Client: The target is bacterial Endonuclease 3: MTLIEIYETLFKIFGKQHWWPADSQDEVIIGAILTQNTAWQNVEKAIENLKKTNLCSLDKIRNSSQSIIEGLIKPSGFYRQKSLYLKEIASFFKNFDKNNTDTANFRKMLLNVKGIGFETADSILLYVFSRPIFVVDAYTKRLVERKKLFYSLEYNKVQQFFMQNLPHDIELFKEYHALIVKLGKIFCRKKPNCAGCPIKCV

The starting minibinder is: SRRMSLDELMEFMGRLEQLSDRAYERPSARDKREVHRMLREFMRQLRYLKERYERSGDEHKRRRLRILMEIARDFARFYRKVIRR

Modelled complex:
Amino acid sequence: MTLIEIYETLFKIFGKQHWWPADSQDEVIIGAILTQNTAWQNVEKAIENLKKTNLCSLDKIRNSSQSIIEGLIKPSGFYRQKSLYLKEIASFFKNFDKNNTDTANFRKMLLNVKGIGFETADSILLYVFSRPIFVVDAYTKRLVERKKLFYSLEYNKVQQFFMQNLPHDIELFKEYHALIVKLGKIFCRKKPNCAGCPIKCV
Amino acid sequence: SRRMSLDELMEFMGRLEQLSDRAYERPSARDKREVHRMLREFMRQLRYLKERYERSGDEHKRRRLRILMEIARDFARFYRKVIRR
């Protein structure tokens, strides 16, 4: 199956995912940092804490004490480091001029912010700033490995494999990323449930 | 006995963080001993992972290791100041 055929199959079975669920662009950025090394439902708890205290914005995070932020994001785990990362990204975006920065340079700048990994940087680029860059996560790598779609699991090589074999459509990239996560949660789990899986491996 | 992957070691560190928070908020000799035991195992696994990933050409793996190392240093400071006492 080609990459576009896999997409079409997943979309037919799972439908539209409405990912990233958020009330603002700032919430997406905050969520992208908080989801590093934790399950999404714990991120939801942390986001709810920030919303209840009116602190779910980069401006508010920048101006709040680190100890207050730590307490609110505790459900996401690693909250001492993540609170620092939130402060770093909030500072980065204070004076950032997105209109004069191409995607490659923007990505490079994001990757230089303390605590920002490839997945987080590319999620911000795609979901917040509508830059046509494919997001690779653990579910993506698992699909690629198990279906033997590509010879490498290195992040940038897998990303290029997808981008070279798909139309550079922002909505397609968003939906595909979400559909792969859905597949990975229902069927292609760590202990795979291949009965009823809509795609076939080897 | 088995060597942990980066993902497995990150999950282990998450459990260690939760246990240490409990031991701090509700001090117990049992929990403090378990935190110490888990910390020794974590450091052993981290040494193995560090050797493997430092030689890797994969920048994503090296970045993830760097983040894990930062978390480990923060935890070690917390452990010395709060749990070990």

Consultant: All structures and changes in binding here come from computation, not measurement.

Client: Binder Glu11, in helix 1, forms a salt bridge with target Lys190. What does E11R do?

Consultant: Predicted affinity decreases sharply, and the mutant has no reliable placement on the target. Arginine probably turns attraction to that loop lysine into repulsion.

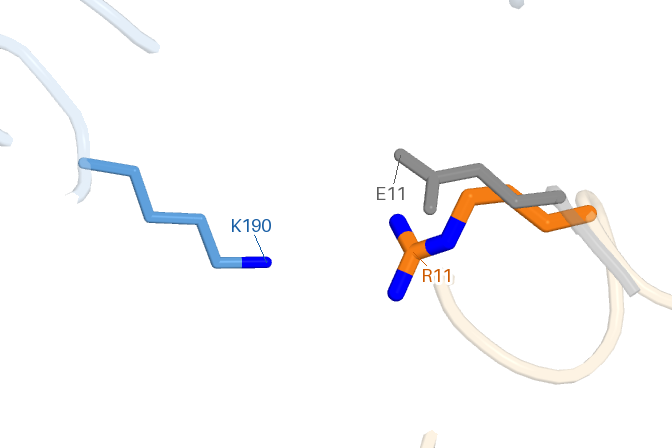
E11R beside target Lys190, with the old side chain gray, the new one orange and target residues blue. These views use one predicted model apiece and draw its polar contacts as dashes; the description keeps to bonds found in a majority of the models.

Client: Binder Ile67, in helix 3, only grazes target Tyr85 and Gly115. How about I67R?

Consultant: The mutant is predicted to bind far more weakly, with no convincing complex. A long, charged side chain may be hard to accommodate there.

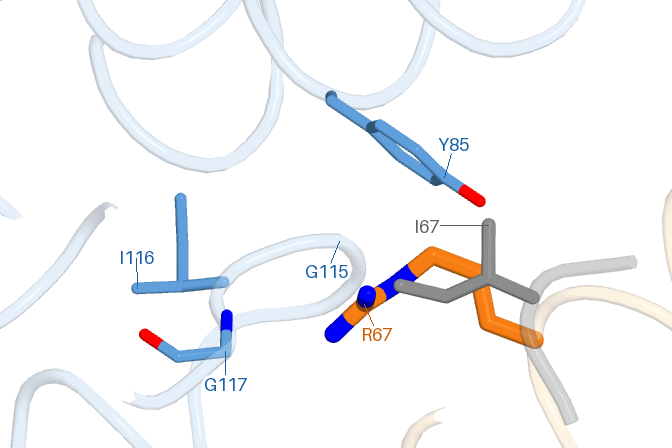
I67R with target Tyr85, Gly115, Ile116 and Gly117.

Client: On the same binder helix, Glu70 hydrogen-bonds to target Tyr85. What happens with E70S?

Consultant: It is predicted to bind much worse, and its position becomes uncertain. Serine can hydrogen-bond, but is probably too short to reach the tyrosine.

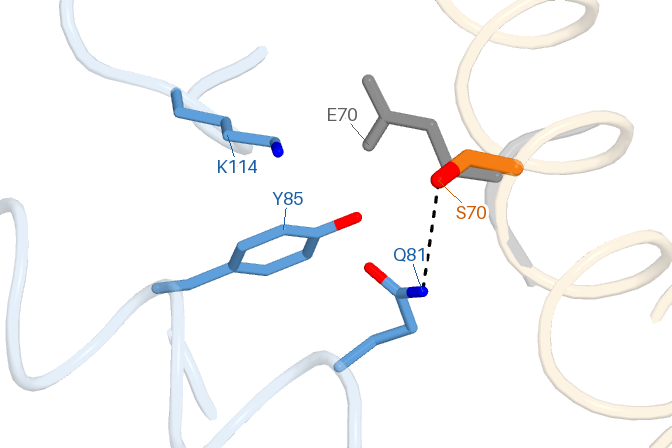
E70S with target Gln81, Tyr85 and Lys114.

Client: Asp58, in a binder loop, rests against target Glu154. And D58E?

Consultant: Predicted affinity decreases steeply, leaving no dependable arrangement to inspect. The longer side chain might bring negative charges closer together, but the contacts don't establish why so small a change costs so much.

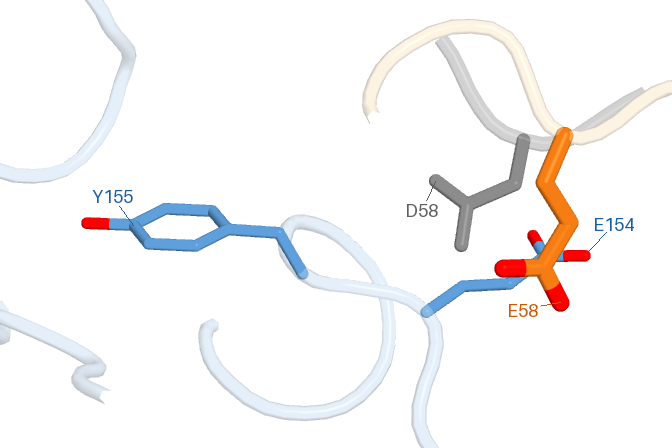
D58E overlaid on the baseline's pose, with target Glu154 and Tyr155.

Client: Back at binder Glu70, the partner of target Tyr85, what does E70L give?

Consultant: This mutant is predicted to bind far worse, without a clear docking position. Leucine's side chain cannot hydrogen-bond. Taken with serine, that suggests the site needs both reach and a polar, perhaps acidic, tip.

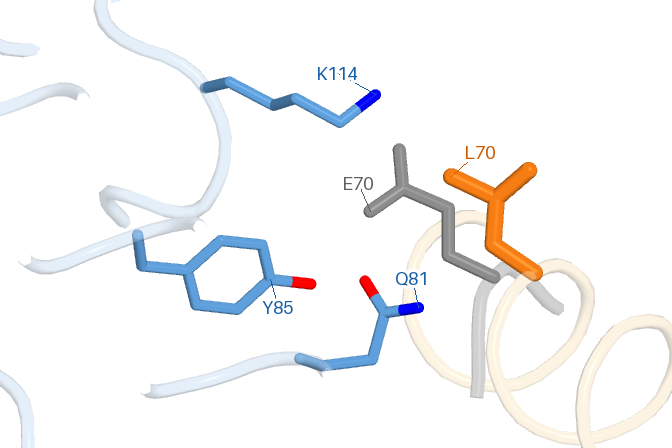
E70L overlaid on the baseline's pose, with target Gln81, Tyr85 and Lys114.

Client: Met10, in binder helix 1, lies against target Asn37 and Phe78. What about M10S?

Consultant: There is a large decrease in predicted affinity, and no trustworthy complex emerges. Small, polar serine probably cannot cover those loop residues as methionine does.

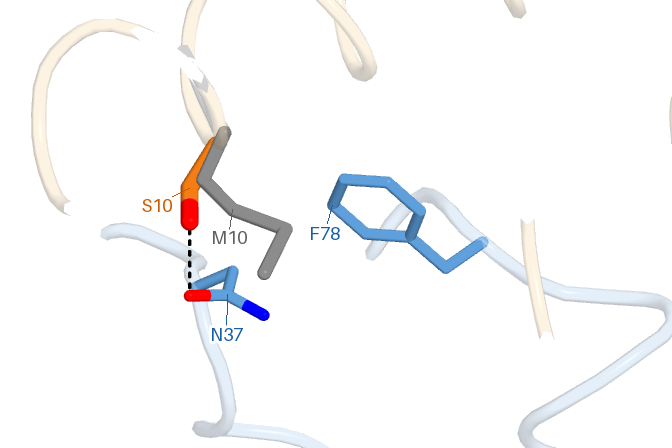
M10S with target Asn37 and Phe78.

Client: His60, in binder helix 3, touches target Phe118 and Tyr155 and hydrogen-bonds to Lys141. How does H60E fare?

Consultant: It is predicted to bind much more tightly and becomes the baseline. Glutamate keeps the aromatic contacts and forms a salt bridge with target Lys141. Pairing that lysine with a full negative charge likely explains the gain.

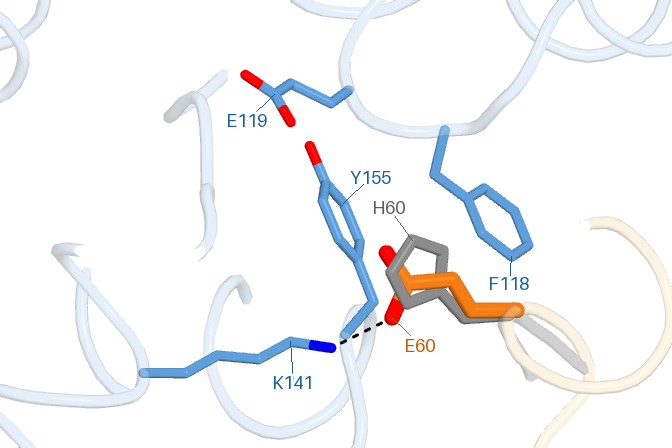
H60E with target Phe118, Glu119, Lys141 and Tyr155.

Client: Gly14, in binder helix 1, makes only faint contact with target Phe78. What follows from G14N?

Consultant: Against the new baseline, predicted affinity decreases greatly. Asparagine presses against target Phe78, and binder Asp21 gains contact with target Lys74. Those additions don't explain the loss, though glycine may leave room that the ring needs.

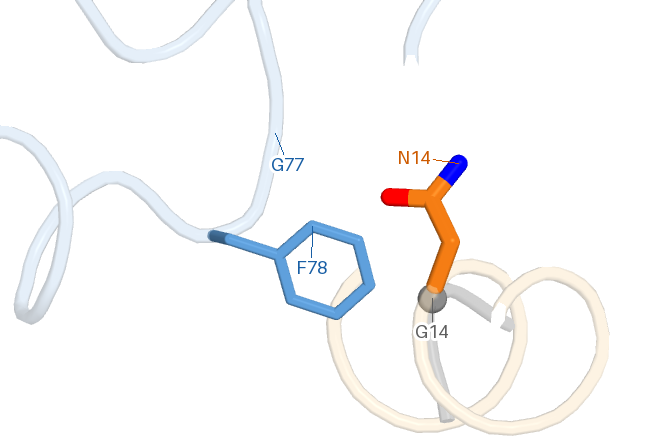
G14N with target Gly77 and Phe78.

Client: Binder Glu60 now pairs with target Lys141 beside Phe118 and Tyr155. What does E60K do?

Consultant: The mutant is predicted to bind far more weakly and cannot be placed with confidence. Facing one lysine with another probably replaces the salt bridge with repulsion.

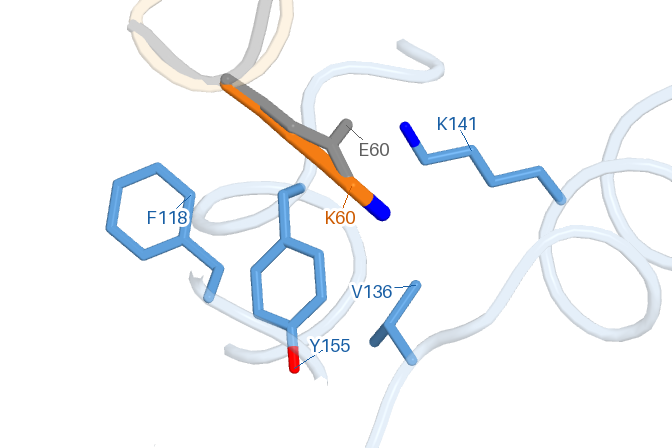
E60K overlaid on the baseline's pose, with target Phe118, Val136, Lys141 and Tyr155.

Client: In this baseline, binder Ile67 sits against target Gly115. What about I67Q?

Consultant: Predicted affinity increases, so the mutation is carried forward with H60E. Glutamine hydrogen-bonds to target Gln36 and Tyr85. A neutral amide seems to suit these polar neighbors, offering bonds that isoleucine cannot make without arginine's size and charge.

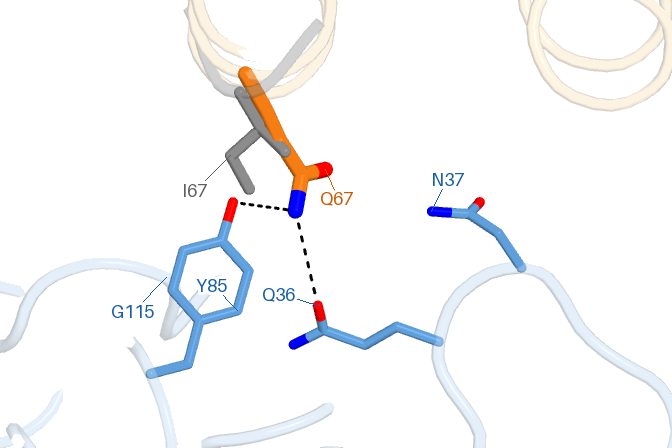
I67Q with target Gln36, Asn37, Tyr85 and Gly115.

Client: Arg64, in binder helix 3, hydrogen-bonds to target Asn37. How does R64M compare?

Consultant: It is predicted to bind much worse, with no settled orientation. Methionine retains much of the length but lacks arginine's hydrogen-bond donors, which this target loop probably needs.

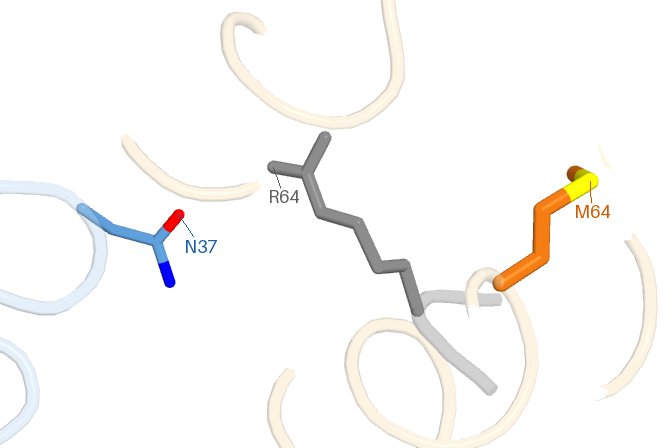
R64M overlaid on the baseline's pose, with target Asn37.

Client: Further along that helix, binder Ile71 nestles against target Phe78 and Gln81. And I71Q?

Consultant: Predicted affinity decreases sharply, and the modelled complex becomes unreliable. A flexible, polar side chain is probably a poor substitute for branched hydrocarbon against the aromatic ring.

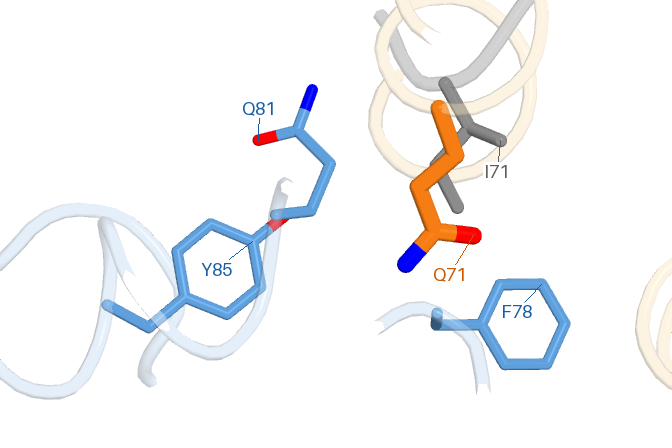
I71Q with target Phe78, Gln81 and Tyr85.

Client: Glu25, in binder helix 1, makes a salt bridge with target Lys74. What happens with E25D?

Consultant: Predicted affinity is essentially unchanged, and the baseline keeps glutamate. The shorter aspartate hardly reaches the lysine, suggesting that this close pairing contributes little.

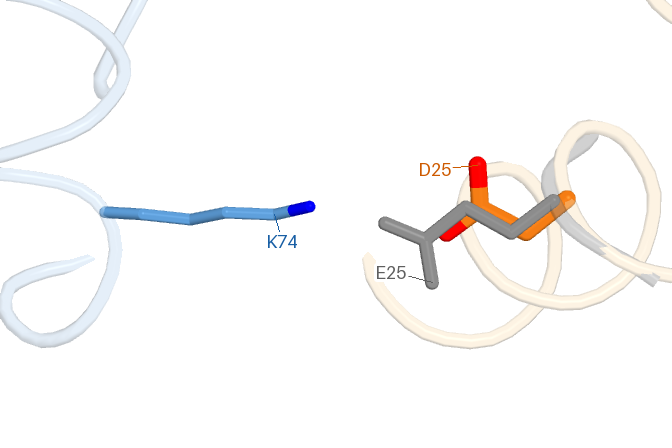
E25D with target Lys74.

Client: Met13, also in binder helix 1, leans on target Phe78. What does M13W give?

Consultant: The mutant is predicted to bind far worse. Tryptophan still touches target Phe78, while binder Gln67 gains packing against target Tyr85 and binder Asp21 loses its packing against target Tyr79. The bulky ring may nudge the helices out of position.

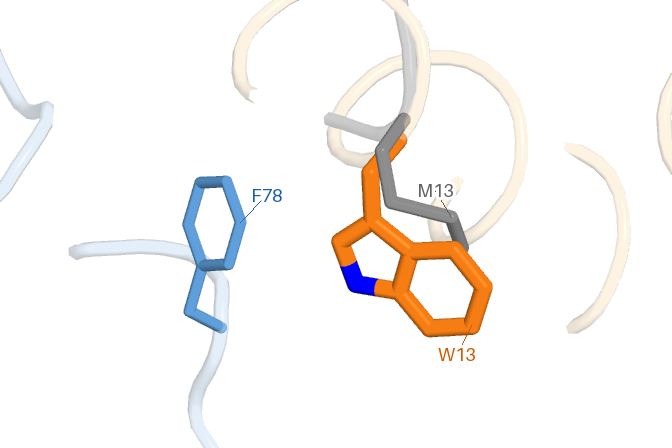
M13W with target Phe78.

Client: What about E60R, replacing the binder glutamate that pairs with target Lys141 and touches Phe118 and Tyr155?

Consultant: Predicted affinity decreases heavily, with no credible binding geometry. This matches the lysine mutant and supports the inference that positive charge is unwelcome opposite target Lys141.

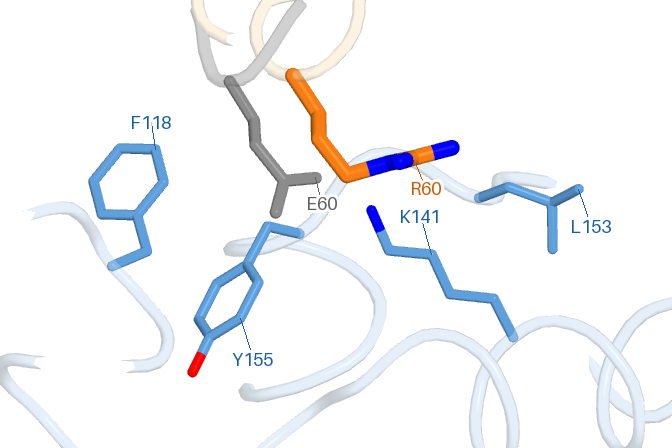
E60R with target Phe118, Lys141, Leu153 and Tyr155.

Client: Glu17, in binder helix 1, hydrogen-bonds to the backbone of target Phe78 and contacts Tyr79. How does E17H fare?

Consultant: It is predicted to bind much more weakly, and where it sits is unclear. Histidine probably lacks the reach and geometry to take over the carboxylate's bond to the backbone.

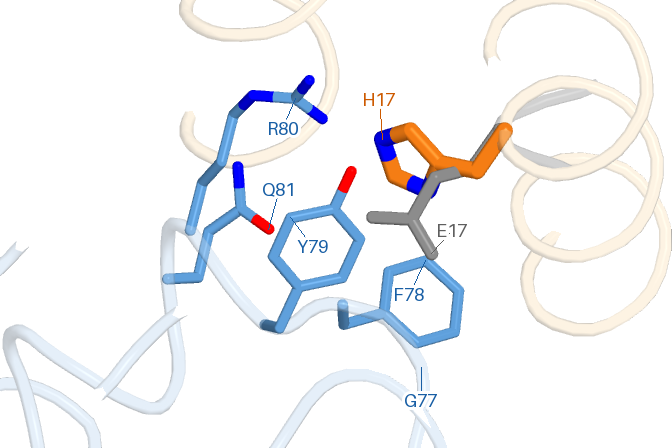
E17H overlaid on the baseline's pose, with target Gly77, Phe78, Tyr79, Arg80 and Gln81.

Client: And M13A, at the binder methionine resting on target Phe78?

Consultant: This mutant is predicted to bind better and becomes the baseline. Alanine still contacts target Phe78. Binder Glu17 now touches target Gly77, and binder Glu70 takes over from Gln67 in hydrogen-bonding to target Tyr85. Binder Asp58 also comes close to the like charge of target Glu154, a possible cost. Considering tryptophan too, a small side chain probably lets helix 1 settle more comfortably against the target loop.

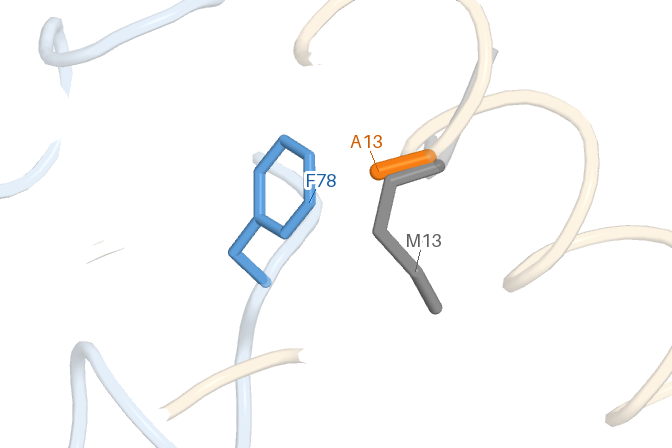
M13A with target Phe78.

Client: Which design ranks highest overall?

Consultant: H60E+I67Q+M13A, which has a confidently modelled interface and is predicted to bind far more tightly than the start. Its sequence is: SRRMSLDELMEFAGRLEQLSDRAYERPSARDKREVHRMLREFMRQLRYLKERYERSGDEEKRRRLRQLMEIARDFARFYRKVIRR

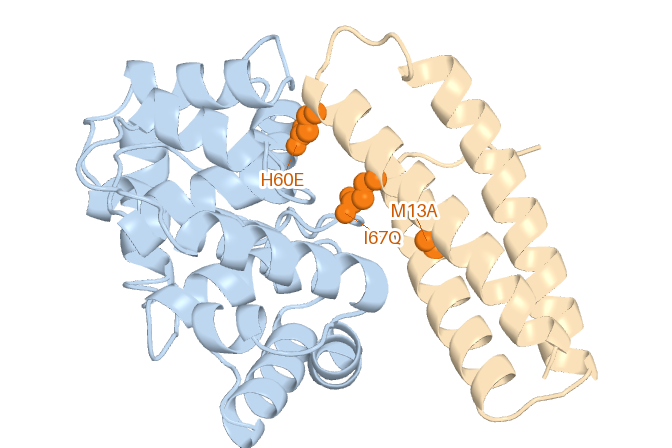
The whole final complex, with the target pale blue, the binder pale orange and side chains that differ from the start as orange spheres.

Client: So what does this target want from a binder?

Consultant: The predictions favor acidic side chains opposite its lysines, especially binder Glu60 at target Lys141 and binder Glu11 at target Lys190. Binder Glu70 is also preferred, meeting target Tyr85 and, in the final model, Lys114. Binder position 25 accepts either acid.

Around target Phe78, they favor hydrophobic packing from binder Met10 and Ile71, small residues at binder positions 13 and 14, and binder Glu17 to bond with the backbone. In helix 3, they prefer binder Arg64 facing target Asn37, and neutral, polar Gln67, although that glutamine is not among the final model's main contacts.

On the binder, they argue against positive charge at 11, 60 or 67, added bulk at 13 or 14, and polar replacements at 10 or 71. They also disfavor lengthening Asp58 or giving up the hydrogen-bonding side chains of Glu17, Arg64 and Glu70.